Q: What surface of the target does the binder cover?

A: The target is a STAS domain-containing protein from Pseudomonadota. The binder, a 63-residue minibinder, lays two helices and their connecting loop across a largely helical, hydrophobic patch that also holds serines and glutamates. All structures and binding effects described here are computed, not measured.

Q: These are the starting sequences.

Target: MEQARFEALGDGAFRVTGTLDFTTVPQVWKASQPLLRQAGSEPSVDLQGVTRVDSAGLALVLEWLALARQQRQGLRILRIPEKLLALARISETEAFLIASGPDAAAHSAASSSASG

Binder: MSEKEEIFKKAVKKLDKLYELYTDYLEFMEKFGFNSEFIRKHFEKLFKKSENEVEKVKKELEE

Backbone model:
Amino acid sequence: MEQARFEALGDGAFRVTGTLDFTTVPQVWKASQPLLRQAGSEPSVDLQGVTRVDSAGLALVLEWLALARQQRQGLRILRIPEKLLALARISETEAFLIASGPDAAAHSAASSSASG
Amino acid sequence: MSEKEEIFKKAVKKLDKLYELYTDYLEFMEKFGFNSEFIRKHFEKLFKKSENEVEKVKKELEE
């Protein structure tokens, strides 16, 4: 039986584990909404633990980003599954997913990886 | 011929995926109150663009 969990890690950081599809996205959205609203100016959601994702999962992530825009938050989506990126490319929403999060992560990574 | 078929199949595949994503989003609007005009408008614009591409390529195959 496929399950999904949305977990607060502290300090505005969250993660999702499990499957993101039509059967799990409803409860993930319901659980995540109030937590993201209260998460401060730069929440993040790490998707490394997502083992399966489909079109419903993409819709969920886009709605998170829409919510963050309404809240004036800089939501970052971290470690995006390749399948989700493929769906985002087809729908030309990849820039939405990476503009908020990967830019911040890239900025941090660039600082770490400065040649030296 | 084979090249035009490849282009057509690619266009149809993209349209099918866009339709799937859009119908998922519409269902979430109904079930969960998703109402992001920004996202809906993006999908509608892209869906129309993709429909035009499929129609264009289809005409070329029929001739």

What does D24A do, in the binder's first helix?

A: The variant is predicted to bind more tightly and becomes the parent sequence. D24 lies against the target's F22 and hydrogen-bonds to S55, while alanine keeps only the F22 contact. Elsewhere, the binder's S36 loses a hydrogen bond to target E63, but K17, F32 and F34 gain contacts. Partly burying an acid beside an aromatic ring may cost more than its hydrogen bond repays.

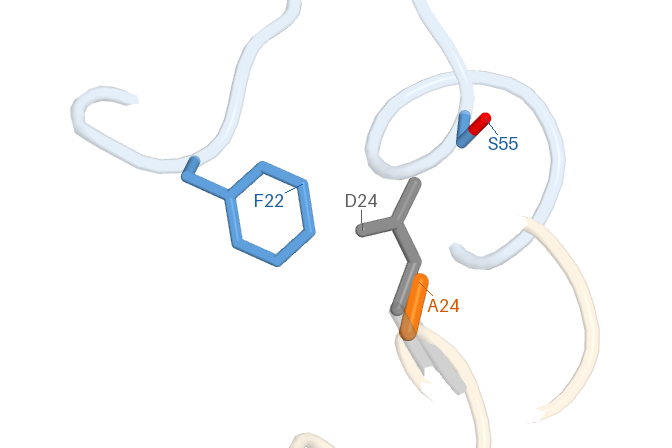
D24A near target F22 and S55, with the old binder laid onto the new pose; in close-ups the old side chain is gray, the new one orange and target residues blue. Dashes in these pictures mark polar contacts in a single prediction; the text follows the consensus of the predictions, so the two can differ.

Q: And F32P, at the end of that helix?

A: Computed binding goes down sharply. F32 rests on the target's P26 and makes a backbone hydrogen bond to W29, whereas the proline variant cannot be placed reliably on the target. Proline lacks an amide hydrogen and restricts the backbone, so it may distort the turn into the loop.

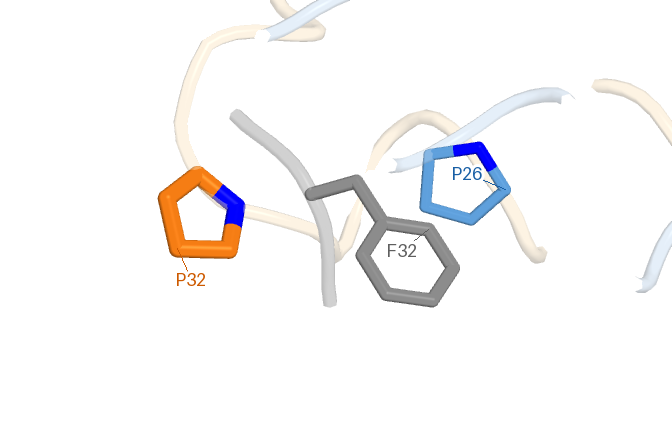
F32P beside target P26.

Q: What about F32L?

A: Predicted binding is essentially unchanged, and the parent keeps F32. Leucine preserves the P26 contact and the backbone bond, and also leans on target W29. An aromatic ring seems unnecessary here.

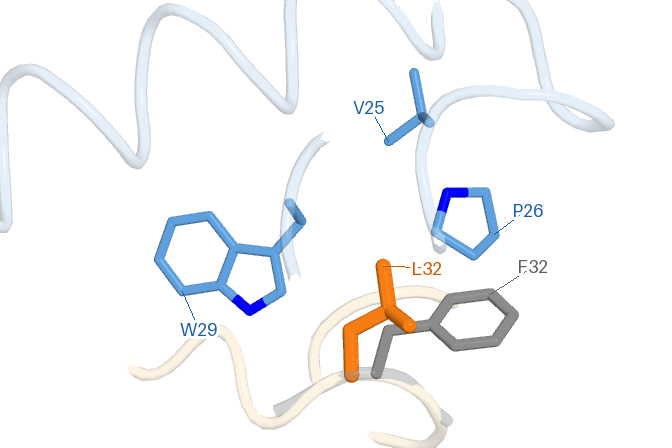
F32L with target V25, P26 and W29.

Q: How does K17E fare, earlier in the first helix?

A: It scores below the parent. K17 lies along the target's L87 and I90, which glutamate only grazes. Lysine's long hydrocarbon stem probably suits those greasy side chains better than a shorter acid does.

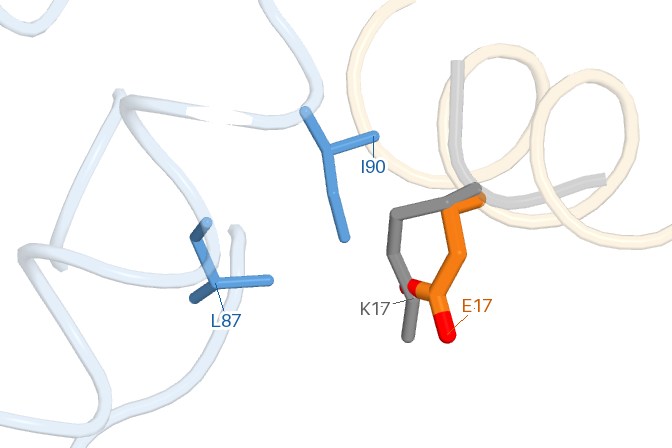
K17E with target L87 and I90.

Q: What happens with N35S, in the binder's loop?

A: The predicted effect is positive, and S35 joins the parent sequence. Both residues hydrogen-bond to target E63 through the backbone, so the contacts do not explain the gain.

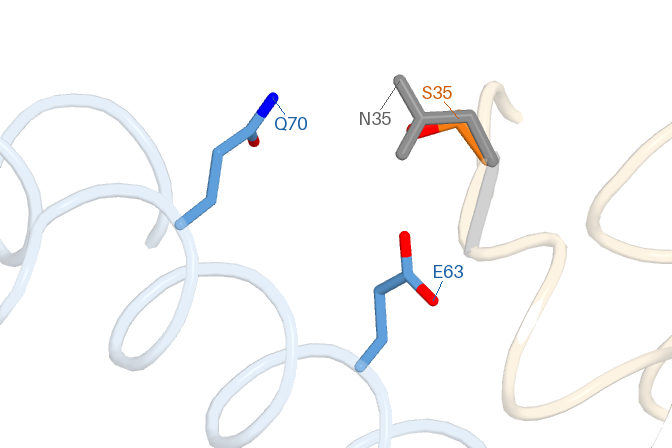
N35S near target E63 and Q70.

Q: And F28L, in the first helix?

A: Computed binding goes up, so L28 is carried forward. Phenylalanine touches the target's F22, V25, A56 and A59. Leucine keeps all but A59, and the binder's F32 loses its backbone bond to W29. Since contact shrinks, the benefit may come from an easier fit in this hydrophobic hollow.

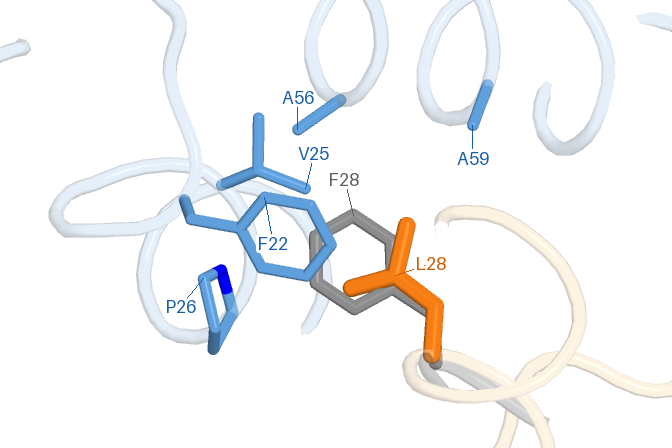
F28L among target F22, V25, P26, A56 and A59.

Q: What does H42K do, in the second helix?

A: This variant is predicted to bind much more weakly. H42 hydrogen-bonds to the backbone of target S91 and sits against E92. Lysine gives up both for contact with T93 and F96, and the binder's F43 parts from S91. A positive charge might look attractive near E92, but the compact ring and its well-placed bond appear to matter more.

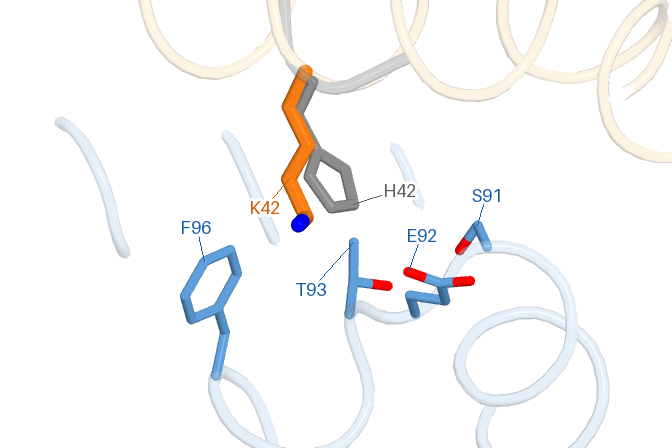
H42K with target S91, E92, T93 and F96.

Q: How about Y25Q, in the first helix?

A: It scores far below the parent. Y25 covers the target's A59 and hydrogen-bonds to E63; glutamine keeps only the A59 contact. The binder's L21 gains target I90 while K17 loses L87. Glutamine can donate hydrogen bonds, but probably lacks the reach needed here.

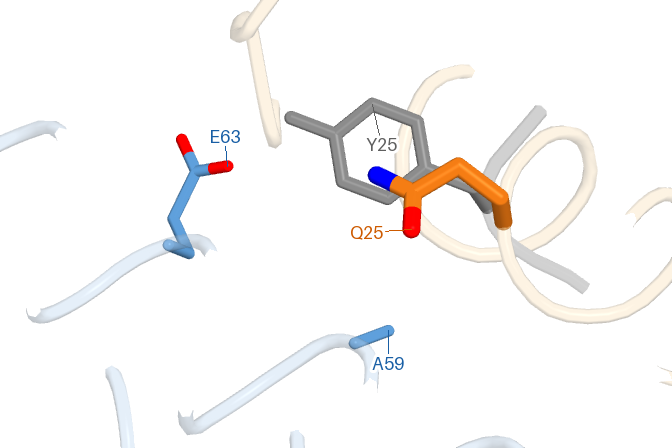
Y25Q with target A59 and E63.

Q: What comes of L21Q/A24L/S35Y?

A: Together they leave computed binding about level, and none is kept. Q21 trades leucine's contact with target S55 for hydrogen bonds to S91 and the L87 backbone. L24 extends from F22 to S55 and A56. Y35 retains the backbone bond to E63, meets W29 and hydrogen-bonds to Q70. Elsewhere, the binder's F32 and S36 gain contacts while K17 and L28 lose some. Gains and costs may cancel, but the individual effects cannot be separated.

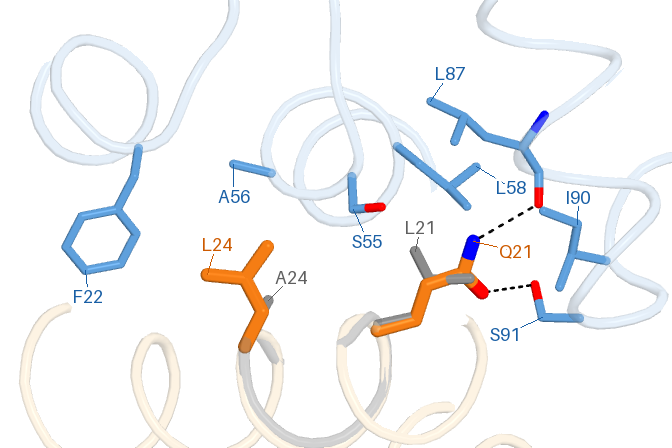
L21Q and A24L with target F22, S55, A56, L58, L87, I90 and S91.

Q: And E20W, in the first helix?

A: The predicted effect is negative. E20 only brushes the target's S55, tryptophan finds no lasting partner, and the binder's K17 slips off L87. The large ring apparently has no pocket to fill.

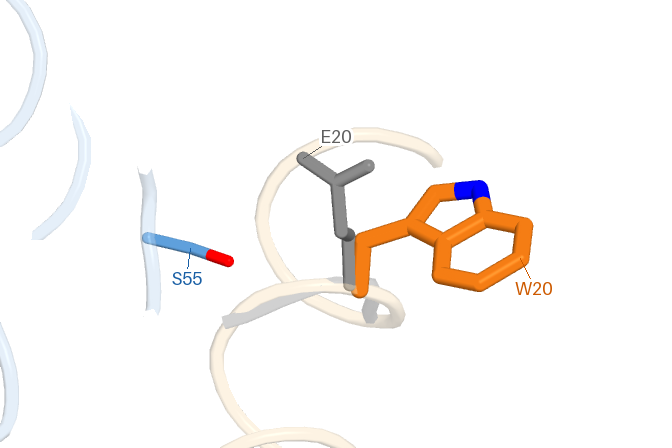
E20W near target S55.

Q: What about F32K/K49R/S50L?

A: Computed binding falls steeply. K32 still touches target P26, R49 keeps the salt bridge to E92, and position 50 stays clear of the target. In the first helix, L18 loses target I90, while L21 and A24 gain contacts. A charge beside the hydrophobic P26 is a plausible cost, but no mutation can be singled out.

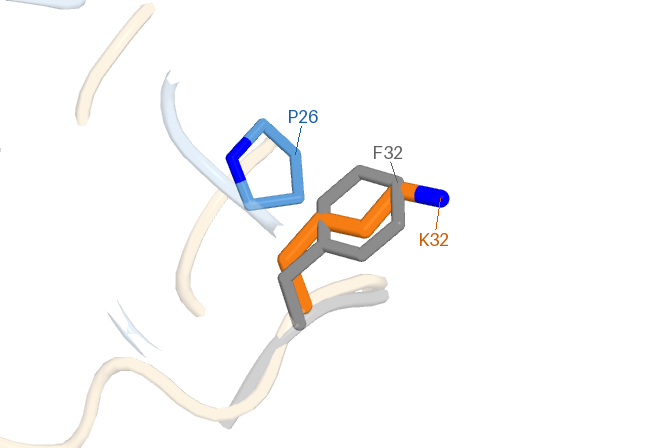
F32K beside target P26.

Q: How does S35H compare?

A: It is predicted to bind more weakly than the parent. The backbone bond to target E63 survives, and the distant binder residue K17 loses L87. That offers little explanation, though serine is favored over both histidine and asparagine as single changes.

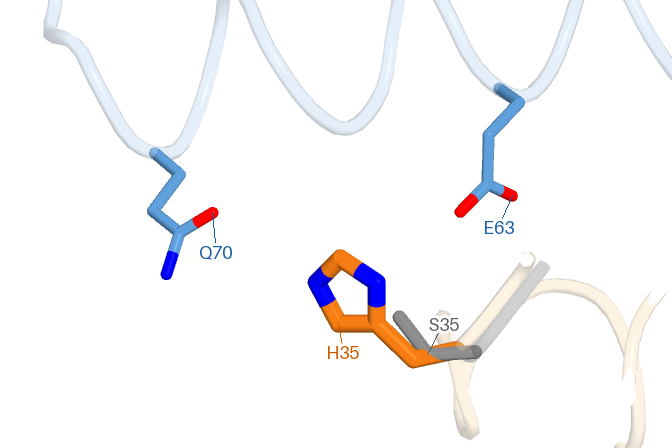
S35H near target E63 and Q70.

Q: And Y25L?

A: The predicted effect is strongly negative. Leucine cannot hydrogen-bond to target E63 and hardly reaches A59. The binder's S35 also loses its bond to E63, and K17 loses L87. Taken with Y25Q, this suggests that the position needs both tyrosine's long ring and its hydroxyl.

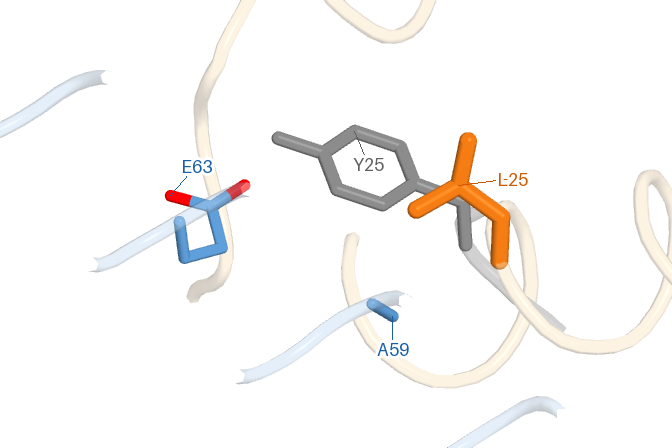
Y25L with target A59 and E63.

Q: What do E27G/F43L/L46I do?

A: This variant scores above the parent and replaces it. In the first helix, G27 nearly gives up glutamate's contact with target F22. In the second, L43 only skims S91 and T93, where phenylalanine pressed against L62 and S91, while I46 keeps leucine's contacts with S91 and E92.

Elsewhere, the binder's K14 gains target I90, I39 gains F96, and F32 recovers its backbone bond to W29. K17 draws away from L87 and I90, and L28 from A56. The binder may be settling differently, but the credit belongs to the group.

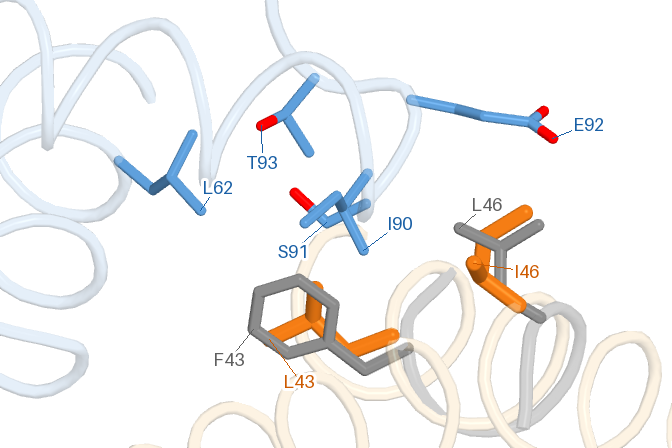
L46I and F43L with target L62, I90, S91, E92 and T93.

Q: What about K17Q?

A: Computed binding holds steady, so K17 stays. In this parent, lysine makes only glancing contact with target S55 and I90, and glutamine does likewise, also brushing L87. A positive charge seems dispensable here, and the earlier loss with glutamate may reflect its negative charge or that parent's closer contact.

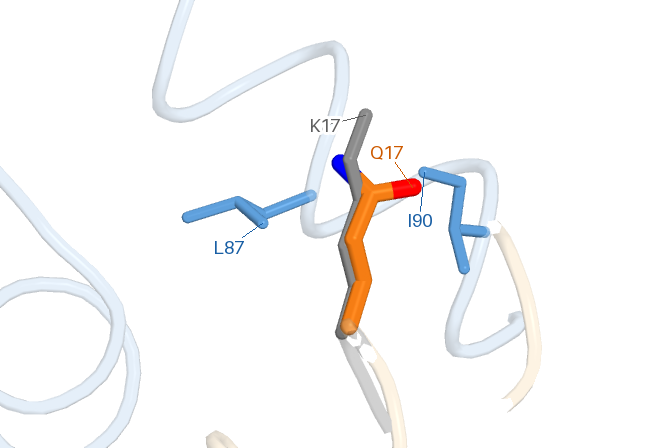
K17Q with target L87 and I90.

Q: And A24H?

A: It scores about the same as the parent, which keeps alanine. A24 now rests on target S55. Histidine touches F22 and A56 and hydrogen-bonds to S55 and the A56 backbone, while the binder's L28 gains P26. These extra contacts bring no clear predicted benefit. There is room for a larger residue, which suggests that aspartate's drawback is charge rather than size.

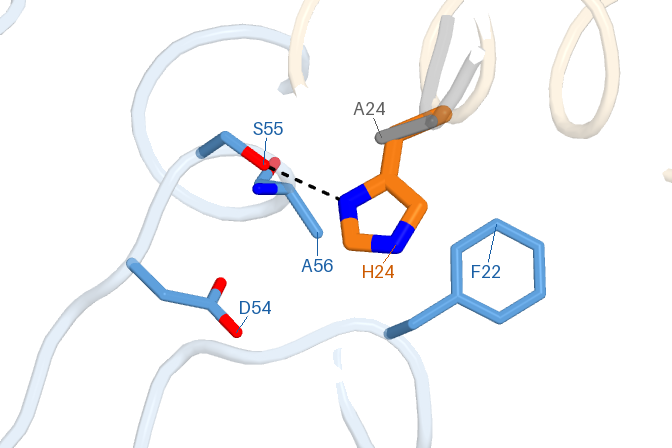
A24H with target F22, D54, S55 and A56.

Q: What does L18K do, in the first helix?

A: Predicted binding is far weaker. L18 nestles against the target's I90 and S91, and with lysine no dependable bound arrangement emerges. Putting a charge into this hydrophobic contact is the likely cost.

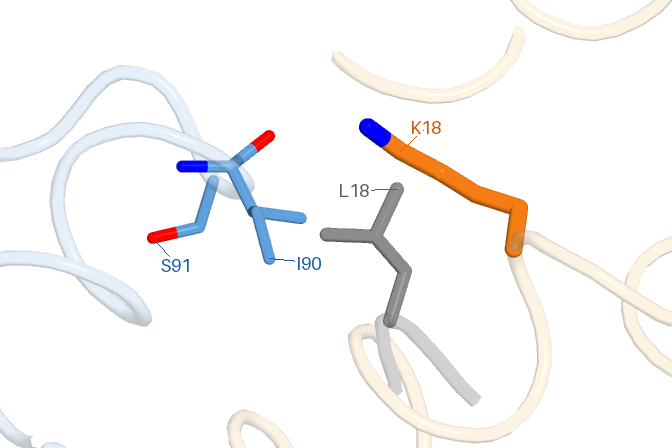
L18K near target I90 and S91, with the variant laid onto the earlier design's pose.

Q: Which design comes out best overall?

A: The one carrying D24A/E27G/F28L/N35S/F43L/L46I. It is predicted to bind much more tightly than the starting design, and its interface is modelled with confidence.

Final binder: MSEKEEIFKKAVKKLDKLYELYTAYLGLMEKFGFSSEFIRKHLEKIFKKSENEVEKVKKELEE

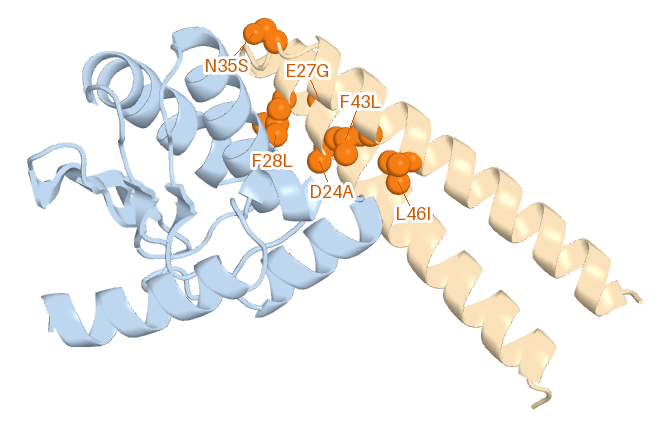
The whole final complex, with the target pale blue, the binder pale orange and the side chains that differ from the start as orange spheres.

Q: So what does this target want from a binder?

A: The predictions favor three anchors: hydrophobic L18 against the target's I90 and S91, Y25 reaching over A59 to E63, and H42 bonding to the backbone of S91 and E92. Around them, they favor leucine at binder position 28 against target F22 and V25, phenylalanine or leucine at 32 against P26, alanine or histidine at 24, and serine at 35.

The modelled interface also uses the binder's L21 against target S55 and L58, F34 against W29 and L60, F38 and I39 against F96, and I46 and K49 at E92, though none is tested alone.

The predictions argue against acids at binder positions 17 and 24, lysine at 18 or 42, proline at 32, tryptophan at 20, histidine at 35, and glutamine or leucine at 25. They favor preserving the anchors and fitting the hydrophobic surface comfortably over simply adding contacts.